Designing a minibinder for holo-[acyl-carrier-protein] synthase

A histidine perched on a loop, beside a stretch of largely hydrophobic strands, marks this site on bacterial holo-[acyl-carrier-protein] synthase. All structures and outcomes here are computed, and none has been measured.

Target: MIAGIGIDIVDIARIEALLNRYGMRFLRRILSAEEISFCAGRHDAASCVAGRFAVKEAAFKALSMGRSSGIAFKDIVVDAAGGAPRLTLAGRALARASGLGVSRSLVSISHDHGCAVAIVILETA

Starting binder: NRRYRRILKKFLREVLDLIHENFGDDDDGDDDDEILNAFIAAIRAFLASDGDEEALRRLLRYIR

Predicted structure:
Amino acid sequence: MIAGIGIDIVDIARIEALLNRYGMRFLRRILSAEEISFCAGRHDAASCVAGRFAVKEAAFKALSMGRSSGIAFKDIVVDAAGGAPRLTLAGRALARASGLGVSRSLVSISHDHGCAVAIVILETA
Amino acid sequence: NRRYRRILKKFLREVLDLIHENFGDDDDGDDDDEILNAFIAAIRAFLASDGDEEALRRLLRYIR
Repeated sequence: MIAGIGIDIVDIARIEALLNRYGMRFLRRILSAEEISFCAGRHDAASCVAGRFAVKEAAFKALSMGRSSGIAFKDIVVDAAGGAPRLTLAGRALARASGLGVSRSLVSISHDHGCAVAIVILETA
Repeated sequence: NRRYRRILKKFLREVLDLIHENFGDDDDGDDDDEILNAFIAAIRAFLASDGDEEALRRLLRYIR
């Protein structure tokens, strides 16, 4: 069964502007150290960051959590070591997912015409 | 806007394929998957209408 679904679209140029203005302060607020390391090794770093940002926003929606719920962006980590993106949840995001009975998450990211778009689907057993 | 609408149409077609691959059509008789079925219907309506605003509004609960 499906516990939740979320989609988000992020303009890569906006991510570039935030990187130019705030640099590492922006990255450390949004990404884990592992995610920063992964994106920094790519020639399309802003696109990589935008994709992760879109996934985290989509995950907030799929968990039915607003920004006022106190969830940190770093509580939702995108792992791409196996090629396909996967989620690791921590903190309040993990607690919410556990309360919903989430057993599996399905994540897809696409980049097209200067935007990153992501979906998160949360499944119960 | 027209750029987001174009990107969303392309992505949502890919999402339907992803759903099919992971959940399959042979689970269409699973009536307790109301959330997934509503989402699929909203996607299909959006794609069939070529991005009509009413169809987009139904998707907004998933997008914002």

The binder has three helices. The first runs from the target's His113 loop across the strands to Leu106, the second lies on target Ile2 and Ile5, and the third ends beside target Ile7. Each variant is compared with the incumbent, the best design so far. Mutations are always in the binder.

1. What does Asp32Glu do to a loop residue resting on target Met1? Predicted stability is essentially unchanged, and the starting design remains the incumbent. Glu32 has no lasting contact, while binder Asp33 settles against target Met1 and Ile2, perhaps making up the difference.

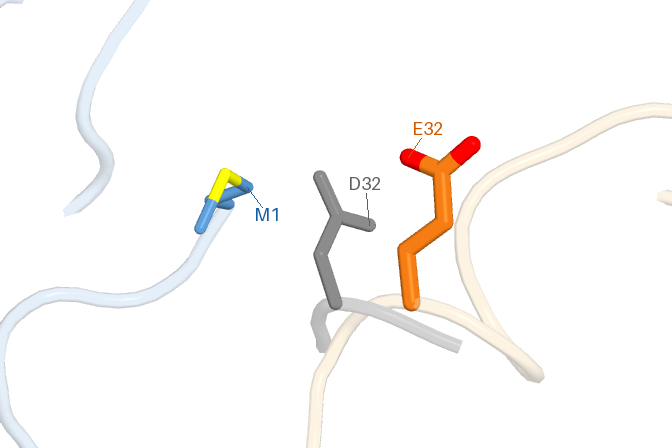
Asp32Glu beside target Met1, with the old side chain gray, the new one orange and the target's residues blue. Here and below, any dashes link polar atoms that lie close in one sampled model; the text goes by what most predictions agree on, which may be fewer bonds.

2. How does Val15Tyr/Phe23His/Ile63Val/Arg64Met fare? In helix 1, Val15 touches target Ile119, and Phe23 meets target Ile2, Leu106, Ile121 and Glu123; in the tail, Ile63 and Arg64 lie against target Ile7 and Lys61. The set is predicted to destabilize the complex severely and is dropped. No reliable binding arrangement emerges. Crowding at position 15 or added polarity at 23 could be responsible, but the mutations cannot be separated.

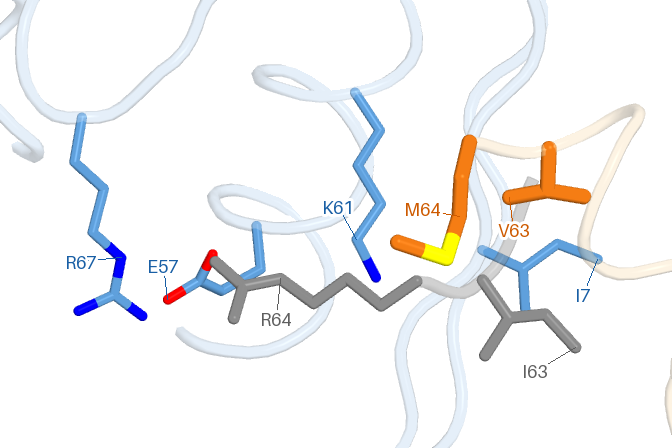
Ile63Val and Arg64Met, overlaid on the earlier pose, with target Ile7, Glu57, Lys61 and Arg67.

3. What follows from Arg61Pro, at a helix 3 position with no stable hold on the target? It is predicted to stabilize the complex, and the variant becomes the incumbent. Pro61 also stays clear of the target, but binder Leu8 now reaches target Ile9, and Asp33 meets target Met1. The benefit may be indirect, with proline restricting the backbone near the tail.

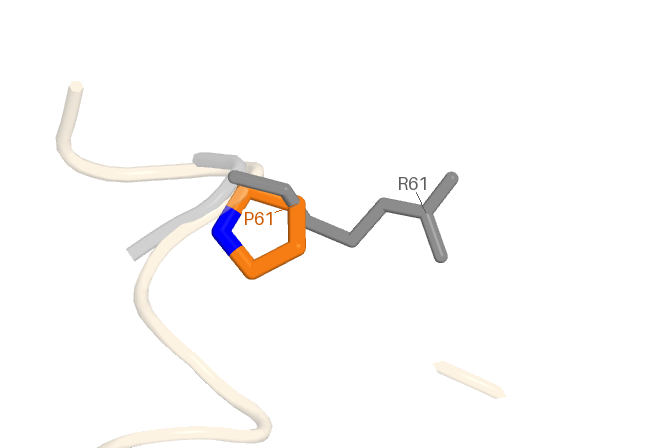
Arg61Pro, with no target residue near enough to draw.

4. What about Glu14Val/Phe23Ala/Leu36Ile/Phe39Arg? Glu14 grazes target Ser110, and Phe23 covers target Ile2, Leu106 and Glu123. In helix 2, Leu36 touches target Ile2, while Phe39 sits on target Ile5, Ile7 and Ile119. A large predicted destabilization rules this variant out. Its placement is uncertain, plausibly because it removes two aromatic rings and brings a charge to a greasy patch.

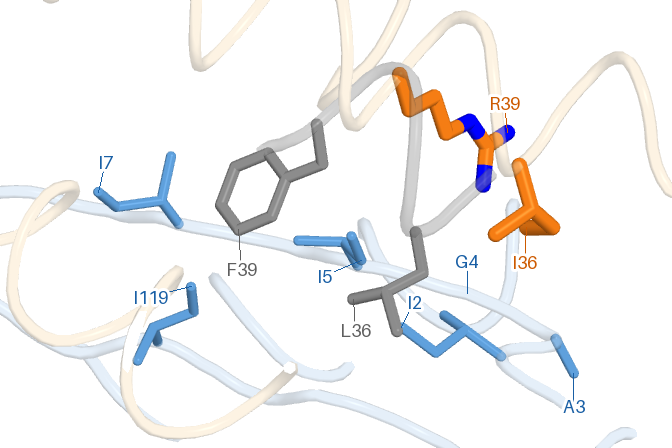
Phe39Arg and Leu36Ile with target Ile2, Ala3, Gly4, Ile5, Ile7 and Ile119.

5. What happens with Ile63Glu, where the tail isoleucine leans on target Ile7 and its backbone hydrogen-bonds to target Lys61? The mutation is predicted to destabilize the complex greatly and is discarded. Glu63 holds on to nothing, and binder Phe39 loses target Ile7, although Lys10 gains a salt bridge to target Asp112. A carboxylate probably suits this nonpolar spot poorly.

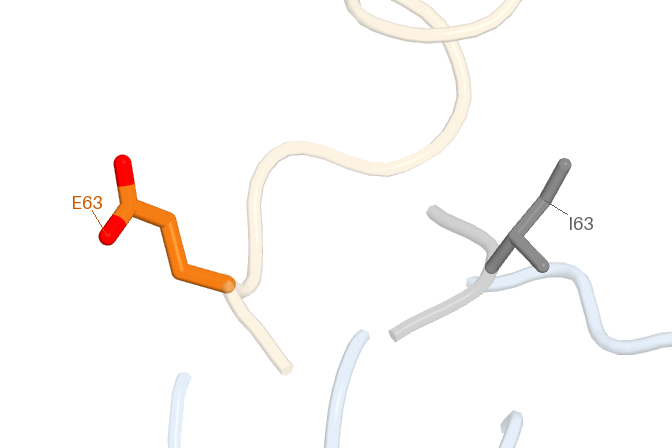
Ile63Glu, with the old binder overlaid on the new pose and no target residue within drawing range.

6. How does the complex respond to Asn22Ser/Phe39Ala, given that Asn22 lies on target Leu106 and Phe39 on the target's isoleucine cluster? The pair is predicted to destabilize it sharply, so the incumbent stays. The binder has no dependable placement. Alanine would leave target Ile5, Ile7 and Ile119 poorly covered, though Ser22 may share the blame.

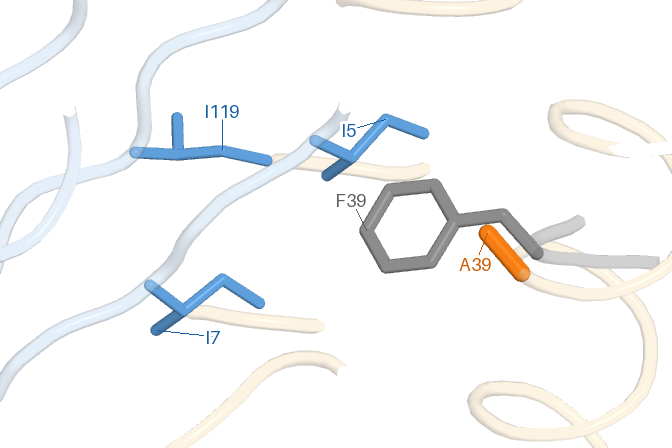
Phe39Ala with target Ile5, Ile7 and Ile119.

7. What comes of Leu8Lys, which replaces helix 1's leucine against target Ile9? Strong destabilization is predicted, and the variant is set aside. Lys8 lies against target Asp112 instead, and binder Asn22 gains hydrogen bonds to target Arg104. However, binder Arg3, Tyr4 and Arg6 lose their respective contacts with target Asp11, Ile9 and His113. Giving up the compact hydrophobic side chain seems to shift the helix.

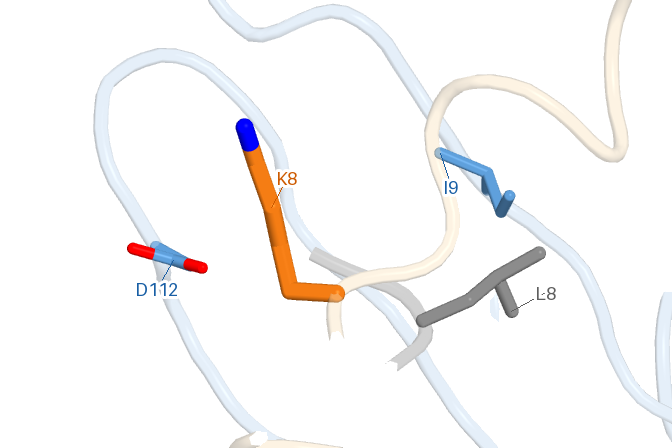
Leu8Lys with target Ile9 and Asp112.

8. Where does Tyr4Arg/Lys10Arg lead, when Tyr4 covers target Ile9 and Cys115 and Lys10 only brushes target Asp112? Together they are predicted to stabilize the complex, giving a new incumbent. Arg4 keeps the Ile9 contact, and Arg10 forms a salt bridge with Asp112. Binder Glu14, Pro61 and Arg64 gain hydrogen bonds to target Ser110, Lys61 and Ile7, respectively. Arginine's broad charged tip may suit the aspartate, but neither mutation is tested alone.

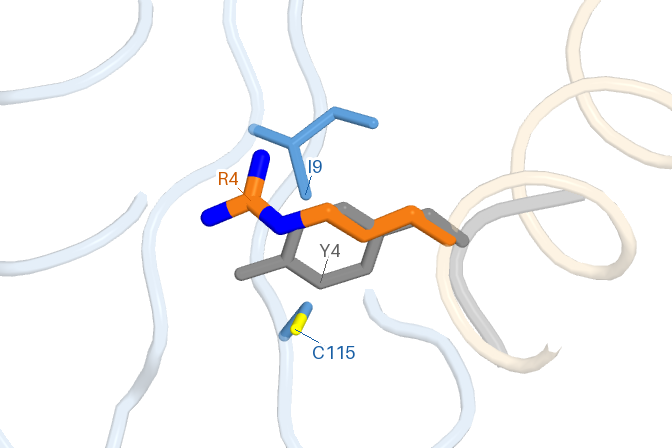
Tyr4Arg with target Ile9 and Cys115.

9. What is the effect of Ile7Val/Tyr62Phe? Binder Ile7 nestles among target Asp112, His113, Cys115 and Val117, while Tyr62 in helix 3 rests on target Ile5 and pairs backbones with target Ile7. The complex is predicted to be about as stable as before, and the incumbent stands. Val7 gives up only His113, and Phe62 retains the tyrosine's contacts, suggesting that the hydroxyl is dispensable.

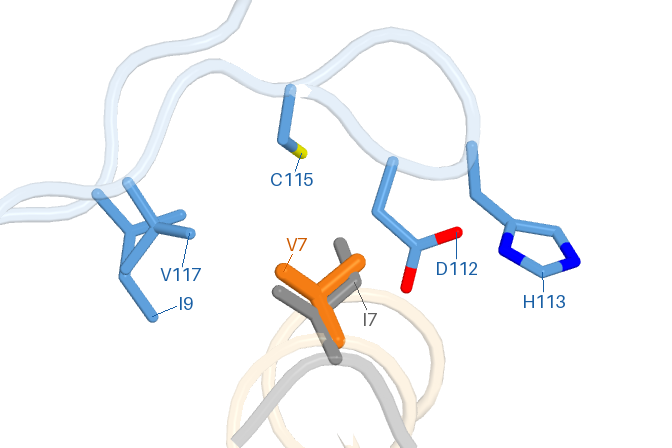
Ile7Val with target Ile9, Asp112, His113, Cys115 and Val117.

10. How does Glu14Arg/Leu18Tyr/Tyr62Leu/Arg64Gln compare? Glu14 hydrogen-bonds to target Ser110, Leu18 touches target Leu106, Tyr62 holds target Ile5 and Ile7, and Arg64 pairs with target Ile7's backbone and Glu57's charge. This combination is predicted to destabilize the complex heavily and is rejected. Tyr18 spreads onto target Ser108 and Ile121, but Arg14 and Leu62 only skim the surface, and Gln64 just rests on target Lys61. The lost hydrogen bonds and salt bridge may outweigh the added packing.

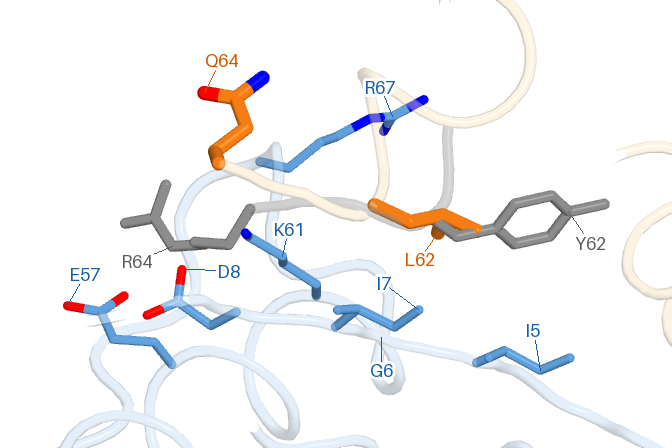
Arg64Gln and Tyr62Leu with target Ile5, Gly6, Ile7, Asp8, Glu57, Lys61 and Arg67.

11. What does Ile35Leu change, at a helix 2 contact with target Ile2? It is predicted to destabilize the complex and is not kept. Leu35 still touches Ile2 and adds target Gly4, so the contacts do not account for the decline.

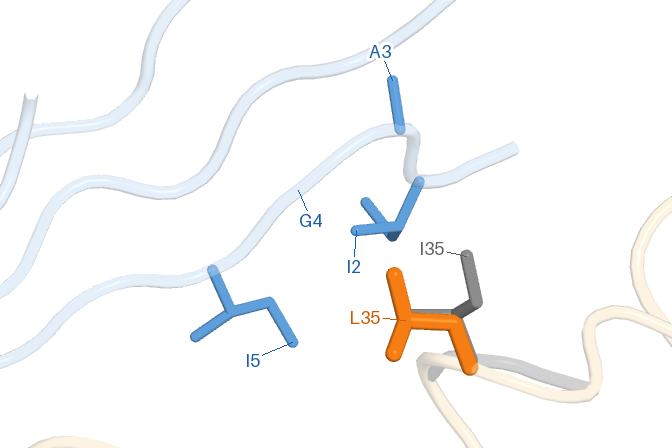
Ile35Leu with target Ile2, Ala3, Gly4 and Ile5.

12. What about Asn1Ser, at the binder's first residue, which has no persistent target contact? Predicted stability hardly moves, leaving the incumbent in place. Ser1 is equally detached, which probably explains the indifference.

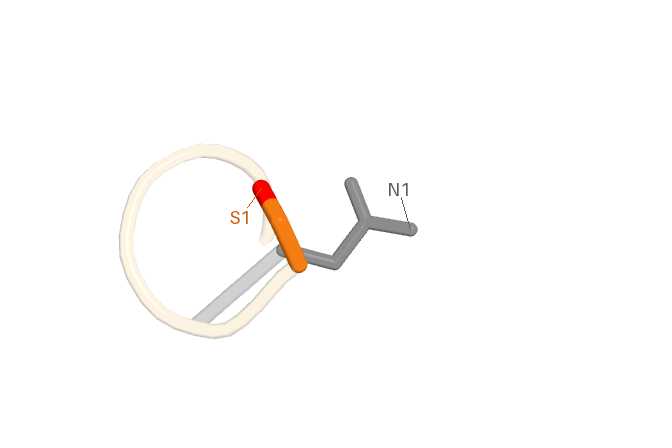
Asn1Ser, with no target residue close enough to show.

13. What results from Ile7Val/Ile35Leu/Leu60Arg/Tyr62Phe? Binder Ile7 sits by the target's His113 loop, Ile35 touches target Ile2, Leu60 in helix 3 grazes target Lys61, and Tyr62 holds target Ile5 and Ile7. The set is predicted to stabilize the complex, and all four mutations enter the incumbent. Val7 and Phe62 behave as before, Leu35 spans target Ile2, Gly4 and Ile5, and Arg60 still only grazes Lys61. Leu60Arg is the sole newcomer, but it is never tested alone, and the gain could depend on the combination.

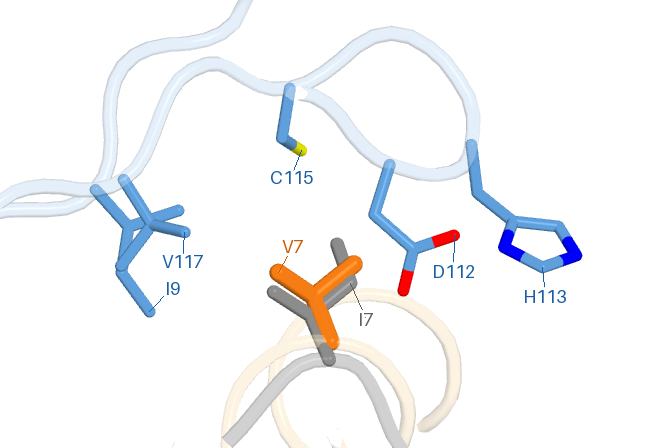
Ile7Val with target Ile9, Asp112, His113, Cys115 and Val117.

14. How does Arg6His/Leu8Trp/Glu14Leu/Asp33Met turn out? Arg6 lies on target His113, Leu8 on target Ile9, Glu14 bonds to target Ser110, and Asp33 touches target Met1 and bonds to target Ile2's backbone. The prediction is a steep destabilization, so nothing carries forward. His6 keeps His113 and Trp8 extends over target Ile7, Asp8 and Ile9, but Leu14 and Met33 lose the hydrogen bonds. Those losses or tryptophan's bulk could be the cause.

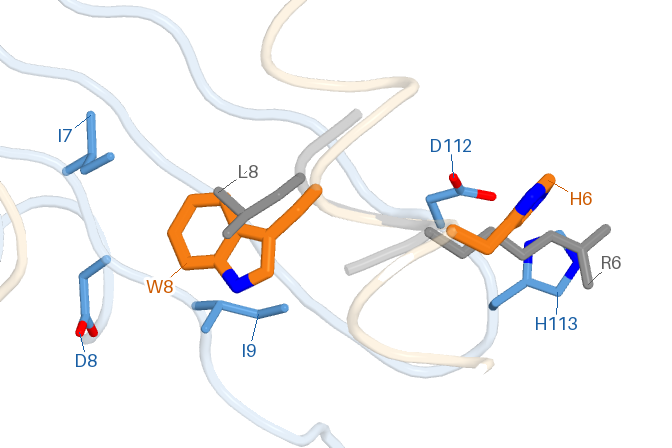
Leu8Trp and Arg6His with target Ile7, Asp8, Ile9, Asp112 and His113.

15. What does Phe62Leu do, where the ring rests on target Ile5 and the backbone pairs with target Ile7? This single mutation is predicted to destabilize the complex drastically and is dropped. Leu62 scarcely reaches Ile5 and loses the backbone pairing, while binder Glu14, Pro61 and Arg64 lose contacts with target Ser110, Lys61 and Glu57. An aromatic ring, from either tyrosine or phenylalanine, appears to seat this end of the binder.

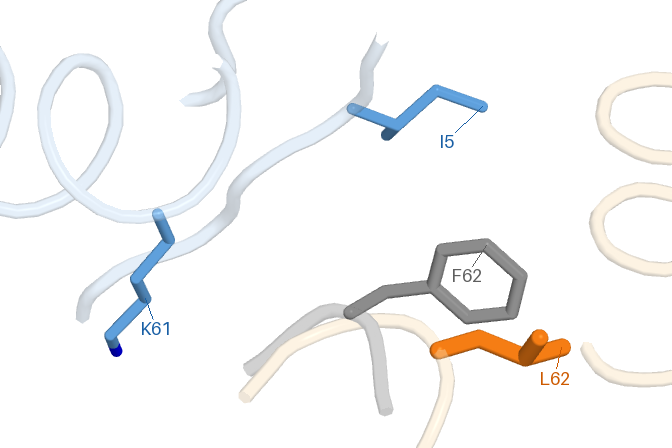
Phe62Leu with target Ile5 and Lys61.

16. What is the outcome of Arg3Tyr/Leu36Val? Arg3 forms a salt bridge with target Asp11 and hydrogen-bonds to target His113's backbone, while Leu36 touches target Ile2. The pair is predicted to destabilize the complex substantially, and the incumbent holds. Tyr3 hydrogen-bonds to Asp11 and meets target Cys115, Val36 keeps Ile2, and binder Arg64 leaves target Phe60 and Met65. The missing charge pair is a plausible cause, though the shorter valine may contribute.

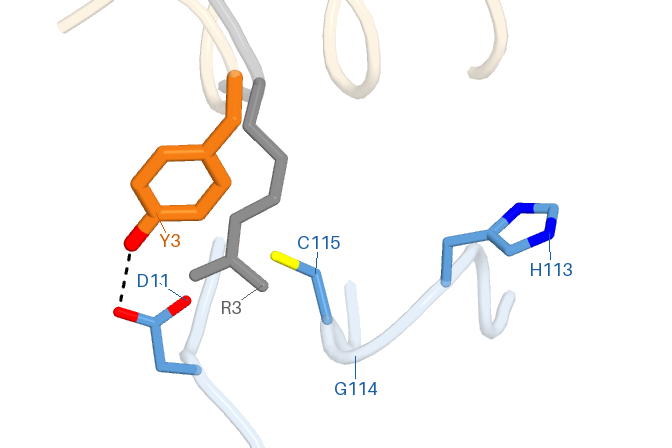
Arg3Tyr with target Asp11, His113, Gly114 and Cys115.

The best design overall is variant 13, which carries Tyr4Arg/Ile7Val/Lys10Arg/Ile35Leu/Leu60Arg/Arg61Pro/Tyr62Phe. It is predicted to form a far more stable complex than the starting binder, and its interface is modelled with confidence.

Final binder: NRRRRRVLKRFLREVLDLIHENFGDDDDGDDDDELLNAFIAAIRAFLASDGDEEALRRLRPFIR

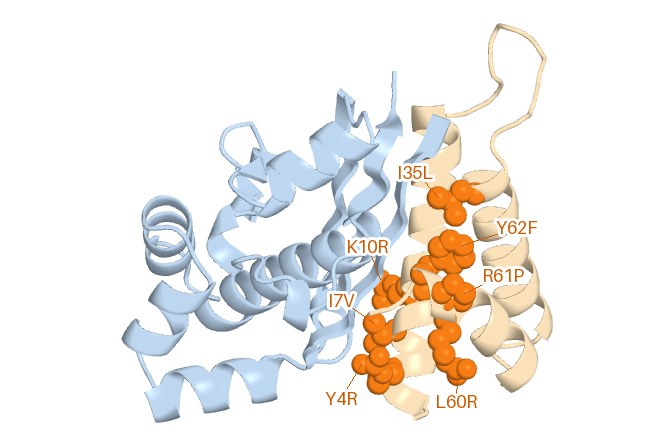
The whole final complex, with the target pale blue, the binder pale orange and side chains that differ from the start as orange spheres.

What does this target want from a binder? The predictions favor a hydrophobic center with polar contacts at its edges. Binder Phe11, Val15, Leu18, Phe23, Leu35, Leu36 and Phe39 cover the target's strands, including Ile2, Ile5, Leu106, Val117 and Ile119, although Phe11 is never varied. Single mutations give the clearest preferences: an aromatic ring at binder position 62, leucine over lysine at 8, isoleucine over glutamate at 63, and proline over arginine at 61.

Around the rim, the favored design pairs binder Arg3, Arg10 and Arg64 with target Asp11, Asp112 and Glu57, and uses Glu14 and Asp33 to hydrogen-bond to target Ser110 and Ile2. Support for these comes only from combined mutations. Positions 1 and 32 tolerate the conservative swaps tried. The predictions argue against shrinking the aromatic residues, putting charges at hydrophobic contacts, and trading the rim's polar bonds for extra bulk.